User: The target is acyl-CoA-binding domain-containing protein 2 from Oryza sativa subsp. japonica.

Target sequence: MGLQEEFEEFAEKAKTLPDTISNEDKLLLYGLYKQATVGPVTTGRPGIFNLKDRYKWDAWKAVEGKSKEEAMADYITKVKQLLEEASASTS

Starting antibody Fv, with heavy (HC) and light (LC) chains each numbered sequentially: VH: EVQLVQSGAEVKKPGASVKVSCKASGYTFTDYDIHWVRQAPGQGLEWIGGIEPDLSLLIYRRKFQGRVTMTADTSTSTVYMELSSLRSEDTAVYYCARALDTPFDYWGQGTLVTVSS VL: DVQVTQSPSSLSASVGDRVTITCRSSQSLSDSSGNNYVSWYLHKPGKAPQLLIYETSKRASGVPDRFSGSGSGTDFTLTISSLQPEDFATYYCMQDDINSITFGQGTKVEIK

In silico complex, binder last:
Amino acid sequence: MGLQEEFEEFAEKAKTLPDTISNEDKLLLYGLYKQATVGPVTTGRPGIFNLKDRYKWDAWKAVEGKSKEEAMADYITKVKQLLEEASASTS
Amino acid sequence: EVQLVQSGAEVKKPGASVKVSCKASGYTFTDYDIHWVRQAPGQGLEWIGGIEPDLSLLIYRRKFQGRVTMTADTSTSTVYMELSSLRSEDTAVYYCARALDTPFDYWGQGTLVTVSS
Amino acid sequence: DVQVTQSPSSLSASVGDRVTITCRSSQSLSDSSGNNYVSWYLHKPGKAPQLLIYETSKRASGVPDRFSGSGSGTDFTLTISSLQPEDFATYYCMQDDINSITFGQGTKVEIK
Repeated sequence: MGLQEEFEEFAEKAKTLPDTISNEDKLLLYGLYKQATVGPVTTGRPGIFNLKDRYKWDAWKAVEGKSKEEAMADYITKVKQLLEEASASTS
Repeated sequence: EVQLVQSGAEVKKPGASVKVSCKASGYTFTDYDIHWVRQAPGQGLEWIGGIEPDLSLLIYRRKFQGRVTMTADTSTSTVYMELSSLRSEDTAVYYCARALDTPFDYWGQGTLVTVSS
Repeated sequence: DVQVTQSPSSLSASVGDRVTITCRSSQSLSDSSGNNYVSWYLHKPGKAPQLLIYETSKRASGVPDRFSGSGSGTDFTLTISSLQPEDFATYYCMQDDINSITFGQGTKVEIK
């Protein structure tokens, strides 16, 4: 299975993650997903009045140094980790 | 129709705490930040801080750090602002306002908090 | 912190007058990406503030064409091209920089 195909598979699987995963992990997945699908952030940082988009932007900015392929690989690894953790907590 | 409805006026003594509520309706609560702005008698508007209610992301103006706590209850679409160690200088009308791409496009009606001995 | 000063603090005007209010910051508000987060609000006693202008020059939904905003760097203006009876109020600029949100001290527009 190619990297792109595996990335798409785990993006679908990420939808099954529980809402109880940490905010840090949610934002990391968001940033990696954007880097993997769009590339580096090109917009300016949102103002303080828009905290929602500001935190998302910061998460995307934090991973801008990764290639799209690196971001895909890291995204897959992180989703696998979170799925294993969710599985362990239900057993 | 977008509405932000705040709790009623409060009278407090110095050193007490106050908790003001802001109930949102007419839009998806978790899509927008809620910020708090106050106006003391004879003074201008002063920003206190804000909360993003989906992830409970917070920012407080440095002046209020340590005295203010903002929380959100998504089940009731309500944000709370608690201000502790009240002083007479905290006497003001407190407003909540929502924001996303547009800053503070809708505001609550205001809550008068009076701090007096 | 960025300091924000409005001028004038108050003015008297008649219906139909052109009114200009300025907002000056202690340092440039342009960020490295060129964003200008300056907005203007109308506030009447006993009512909540109302957004008029955001991002320096964009009118908020439902705001009449007589309101316009402009500026760059440290100097920003709100202009009311032909003052109407409902425009007698206090006006605030708001500046969002990297570290804080700051309102100007306000400009009271009174009937002459």

Reply: All structures and binding effects here come from computed predictions, not measurements.

User: Is HC Glu52Arg + HC Thr102Leu a stronger or weaker binder than the starting design?

Reply: Far weaker, by prediction. HC Glu52 originally lies against target Leu51 and forms a salt bridge with Lys52, while HC Thr102 grazes target Phe49. The mutant cannot be placed reliably, so its contacts are unknown. Charge repulsion or crowding could be responsible. The start remains the working design.

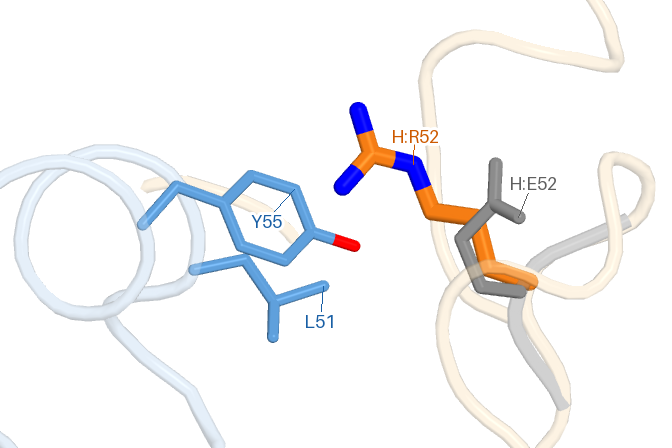
HC Glu52Arg near target Leu51 and Tyr55, with the old binder overlaid on the new pose, the old side chain gray, the new orange and target residues blue. Each close-up shows one of several predicted models, with close polar atoms joined by dashes; the text follows the consensus of the predictions, so the two can differ.

User: Would HC Pro103Arg hurt the binder's grip?

Reply: No, it is predicted to improve it, and it joins the working design. Proline rests against target Phe49, which arginine only brushes. HC His35 shifts its packing and hydrogen bond from target Phe49 to Ile48, and HC Thr30 loses its backbone bond to target Lys52. Neighbors may settle more favorably, but arginine's own contacts don't explain the gain.

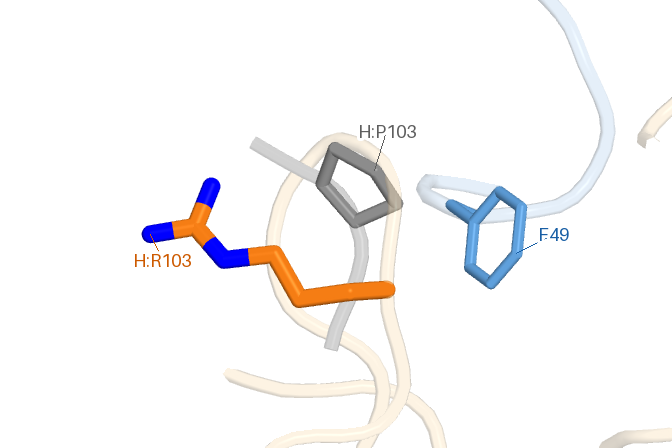
HC Pro103Arg beside target Phe49.

User: Tell me plainly whether HC Leu58Met helps or harms binding.

Reply: Neither, really, in the model, so leucine stays. Both residues hydrogen-bond to target Tyr55 through their backbone, which probably makes the side chain less important.

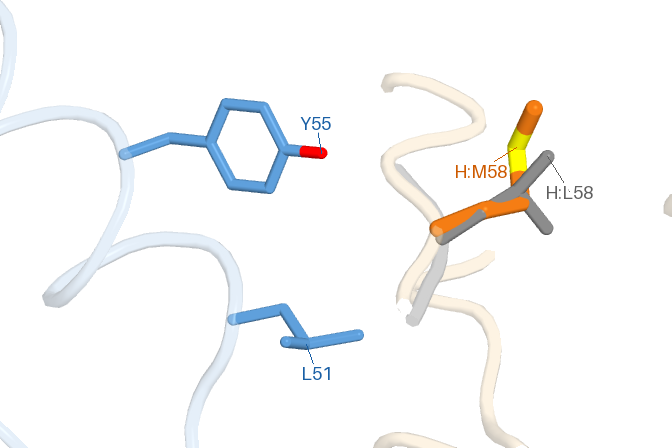
HC Leu58Met with target Leu51 and Tyr55.

User: If the working design acquires HC Asp101Glu + LC Asp96Leu, which way does binding move?

Reply: Slightly upward, by prediction, and both mutations are kept. HC 101 skims target Phe49 either way. LC Asp96 packs against target Phe49, whereas leucine covers Ile48 too, and HC Asp33 gains a hydrogen bond to the target Asn50 backbone. Leucine plausibly suits this hydrophobic patch better than a charge, though the pair shares the credit.

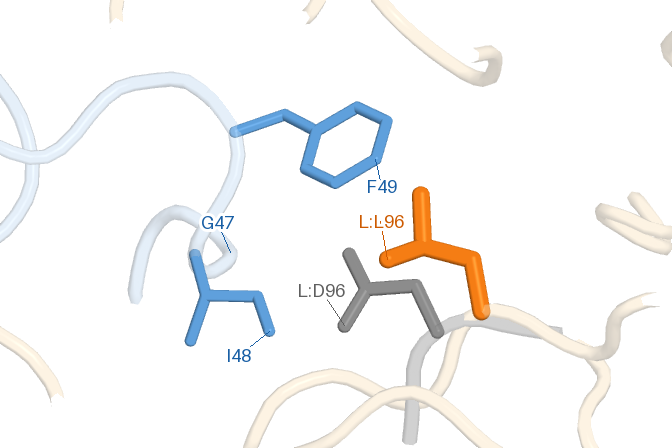
LC Asp96Leu with target Gly47, Ile48 and Phe49.

User: Is LC Asp97Phe worse at binding than the working design?

Reply: Yes, slightly worse in the prediction, so it is dropped. Like aspartate, the ring hardly reaches target Ile48. Losses elsewhere, including the bond from HC Asp33 to target Asn50, may explain the dip.

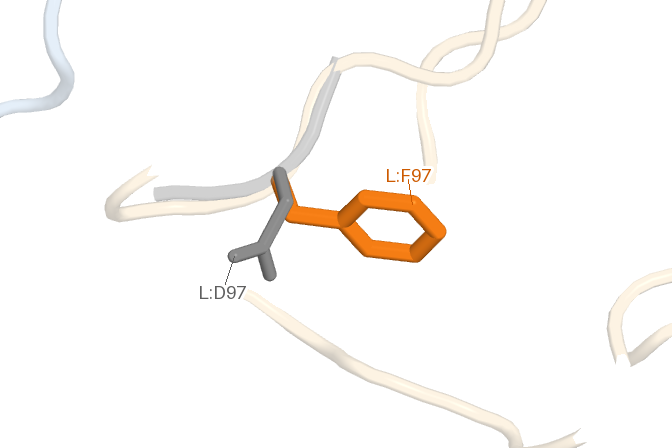
LC Asp97Phe, with no target residue close enough to draw.

User: Which describes HC Glu52Asp + LC Asn99Asp, stronger or weaker?

Reply: Neither; predicted binding is equivalent, and the working design stands. The shorter HC Asp52 still touches target Leu51 and Lys52 but loses the salt bridge. LC 99 trades a hydrogen bond to target Arg54 for salt bridges with Arg45 and Arg54. The changes may cancel, or both may matter little.

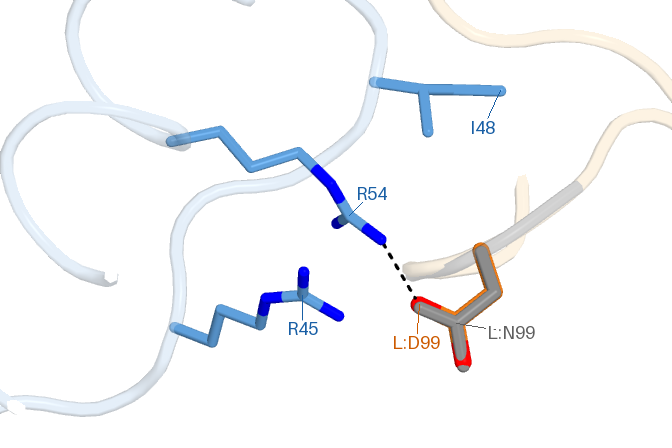
LC Asn99Asp with target Arg45, Ile48 and Arg54.

User: Would HC Leu55Glu + HC Phe104Leu loosen the binder's hold?

Reply: No, a slight improvement is expected, and both enter the working design. HC 55 keeps its backbone bond to target Asn23 and exchanges packing against Asn23 and Lys52 for a salt bridge with target Lys26. HC Leu104 meets target Phe49 as phenylalanine does, so a ring seems unnecessary. Either mutation could supply the gain.

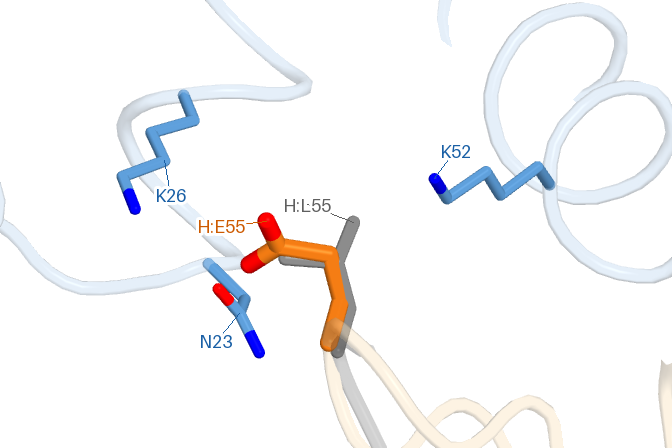
HC Leu55Glu with target Asn23, Lys26 and Lys52.

User: Does HC Glu55Leu + HC Leu58Ile help or harm?

Reply: Neither, as modelled, so neither is kept. HC Leu55 gives up the bridge to target Lys26 and regains packing against Asn23 and Lys52. HC Ile58 retains the backbone bond to target Tyr55. Packing and charge pairing appear roughly interchangeable at HC 55.

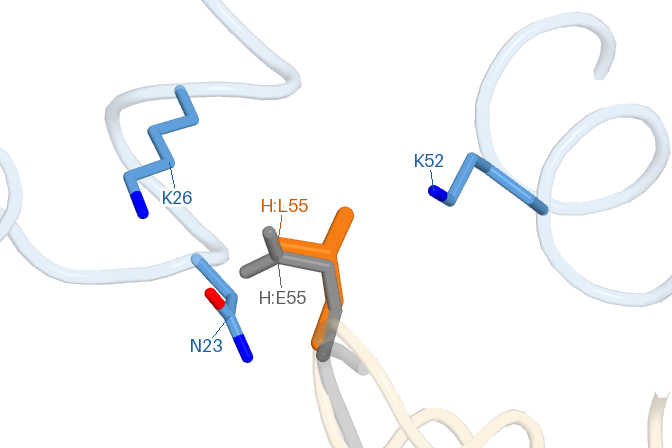
HC Glu55Leu with target Asn23, Lys26 and Lys52.

User: Suppose the working design takes HC Glu101Asp + LC Ser100Thr. Where does binding go?

Reply: Probably nowhere; the prediction stays flat and the working design is unchanged. Before and after, HC 101 only grazes target Phe49 and LC 100 only grazes target Ile48. Such conservative swaps at marginal contacts likely alter little.

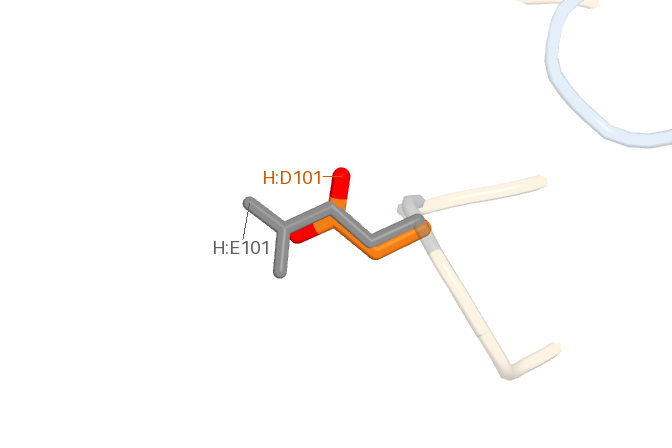
HC Glu101Asp, with no target residue near enough to show.

User: Does HC Ser56Gly + LC Ile98Gly bind worse than the working design?

Reply: No, they are predicted to be comparable, and the pair is set aside. HC 56 has no consistent target contact in either form. LC 98 bonds to target Arg54 through its backbone, which glycine preserves.

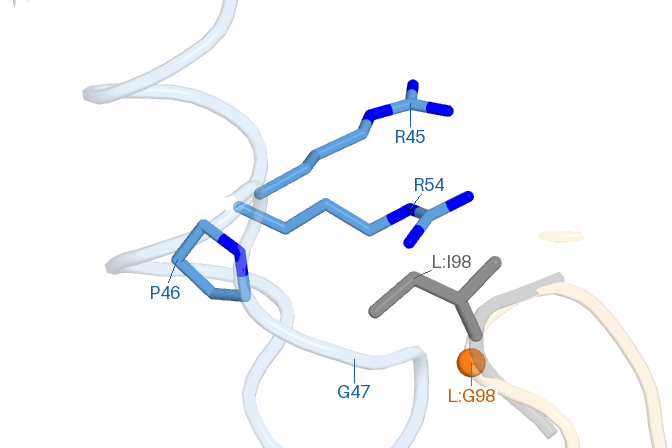
LC Ile98Gly with target Arg45, Pro46, Gly47 and Arg54.

User: Is LC Ile98Gly + LC Asn99Asp a stronger binder or a weaker one?

Reply: Neither; computed binding is equivalent, so nothing is carried forward. The LC 98 backbone bond to target Arg54 persists, while LC 99 turns hydrogen bonds with target Arg45 and Arg54 into salt bridges. The cost of stripping water from the charges may offset their attraction.

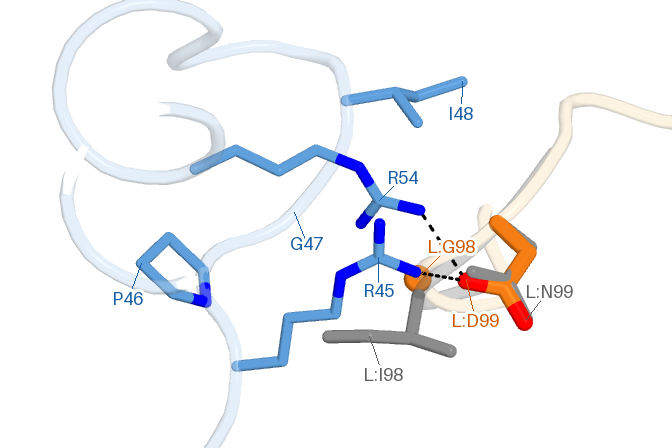
LC Ile98Gly + LC Asn99Asp near target Arg45, Ile48 and Arg54.

User: Would HC Glu55Asn + HC Leu58Val hurt the grip?

Reply: No, binding is expected to hold steady, and the working design stays. HC Asn55 loses the bridge to target Lys26 but lies against Asn23. The backbone bonds from HC 55 to target Asn23 and HC 58 to target Tyr55 survive, which may explain the tolerance.

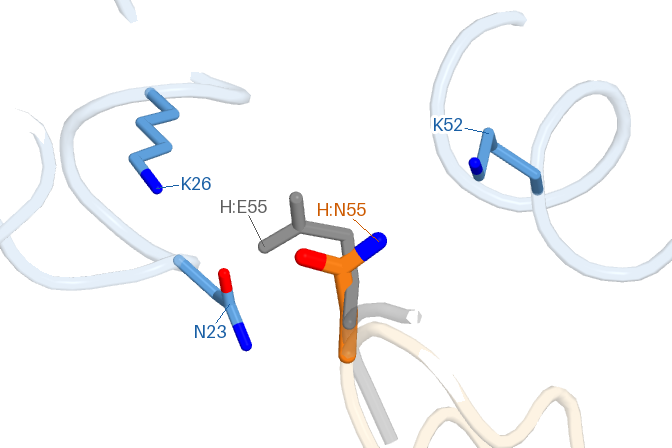
HC Glu55Asn with target Asn23, Lys26 and Lys52.

User: Plainly, does HC Glu55Leu + LC Leu96Asp help or harm?

Reply: It harms predicted binding and is not adopted. HC Leu55 swaps the target Lys26 bridge for packing against Asn23. LC Leu96 sits against target Ile48 and Phe49, whereas aspartate merely brushes Gly47 and Ile48. Since HC Glu55Leu is tolerated alongside HC Leu58Ile, lost hydrophobic contact at LC 96 is the likelier cause.

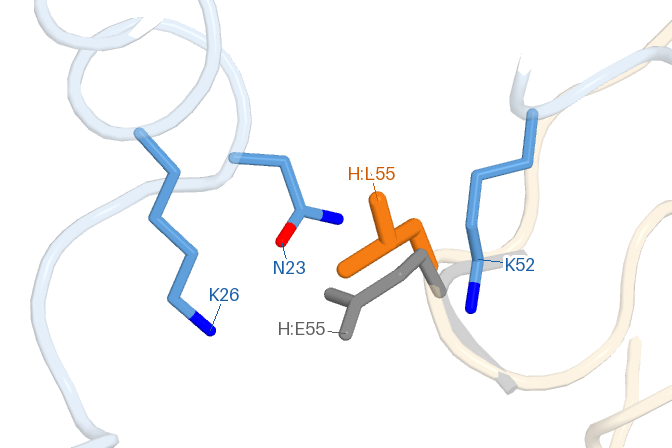
HC Glu55Leu beside target Asn23, Lys26 and Lys52.

User: With HC Tyr32His, which direction would binding move?

Reply: Nowhere, according to the prediction, so tyrosine remains. Neither ring makes a lasting target contact, and the small shifts elsewhere appear to matter little.

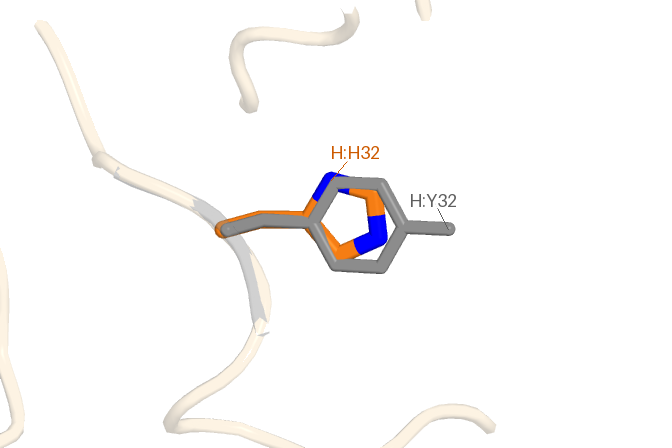
HC Tyr32His, with no target residue within drawing range.

User: Is HC Thr102Met + LC Ile98Trp worse at binding than the working design?

Reply: Yes, far worse by prediction, and it is discarded. Beforehand, HC Thr102 skims target Phe49 and the LC Ile98 backbone bonds to target Arg54. Afterward, no dependable complex emerges. Both designs that enlarge HC 102 behave this way, suggesting limited room, but neither isolates it, and tryptophan's bulk could also interfere.

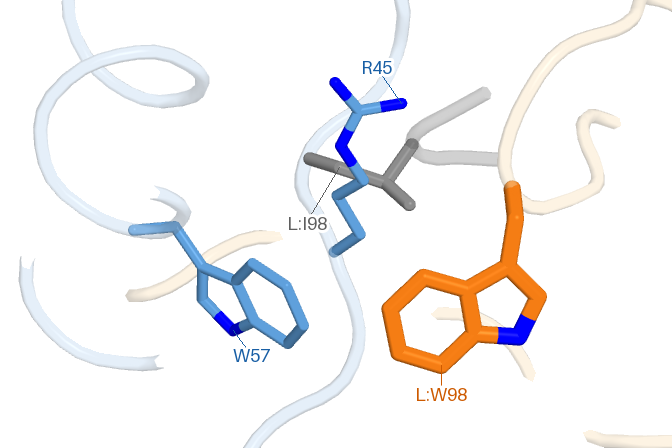
LC Ile98Trp near target Arg45 and Trp57, with the old binder overlaid on the new pose.

User: Which fits HC His35Ile + HC Asp54Trp better, stronger or weaker?

Reply: Neither; modelled binding is equivalent, and the working design is retained. HC Ile35 keeps contact with target Phe49 but loses histidine's hydrogen bond and packing with Ile48. HC Trp54 makes no steady contact, and the salt bridges from HC Asp54 and HC Glu52 to target Lys52 both vanish. New packing of LC Ile98 against target Arg45 and Pro46 may compensate, though the contacts don't fully explain the result.

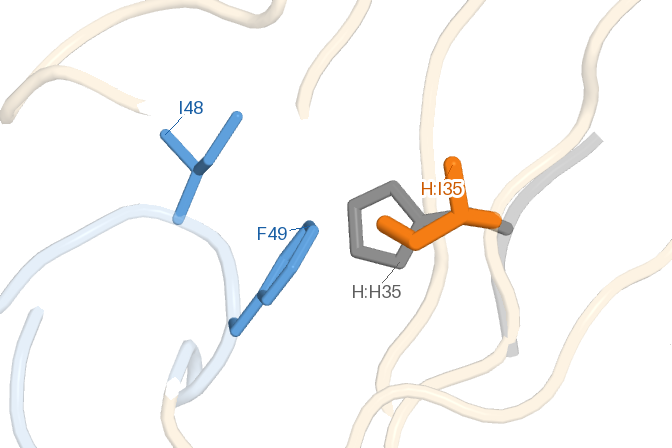
HC His35Ile with target Ile48 and Phe49.

User: Which design is best overall, and what does this target want?

Reply: The best carries HC Leu55Glu + HC Asp101Glu + HC Pro103Arg + HC Phe104Leu + LC Asp96Leu. It is predicted to bind far better than the start, with a confidently modelled interface.

Its sequence: VH: EVQLVQSGAEVKKPGASVKVSCKASGYTFTDYDIHWVRQAPGQGLEWIGGIEPDESLLIYRRKFQGRVTMTADTSTSTVYMELSSLRSEDTAVYYCARALETRLDYWGQGTLVTVSS VL: DVQVTQSPSSLSASVGDRVTITCRSSQSLSDSSGNNYVSWYLHKPGKAPQLLIYETSKRASGVPDRFSGSGSGTDFTLTISSLQPEDFATYYCMQLDINSITFGQGTKVEIK

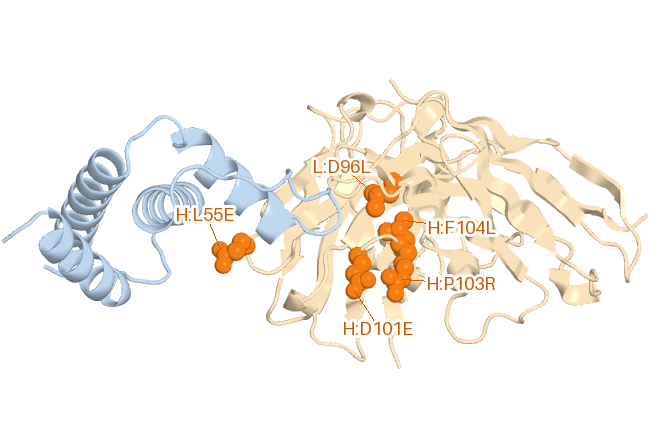
The whole final complex, with the target pale blue, the binder pale orange and side chains that differ from the start as orange spheres.

The predictions favor a largely hydrophobic pocket around the target's loop residues Ile48 and Phe49. LC Leu96 and LC Ile101 touch both, HC Trp47 and HC Ile59 meet the isoleucine, and HC Ala99, HC Leu104 and LC Met94 meet the phenylalanine. They also favor arginine over proline at HC 103, probably for an indirect reason.

Around that pocket, HC Asp33 hydrogen-bonds to the target backbone at Asn50 and Leu51, and HC Leu57 covers target Leu51, Lys52 and Tyr55. Acids at HC 52, 54 and 55 complement the target's lysines, though none of their salt bridges appears indispensable, and adding bridges at LC 99 brings no predicted gain. HC 55 and HC 58 bond through their backbones and accept several side chains.

The predictions argue against aspartate at LC 96. With less certainty about the individual culprit, they also argue against larger side chains at HC 102, arginine at HC 52 and tryptophan at LC 98.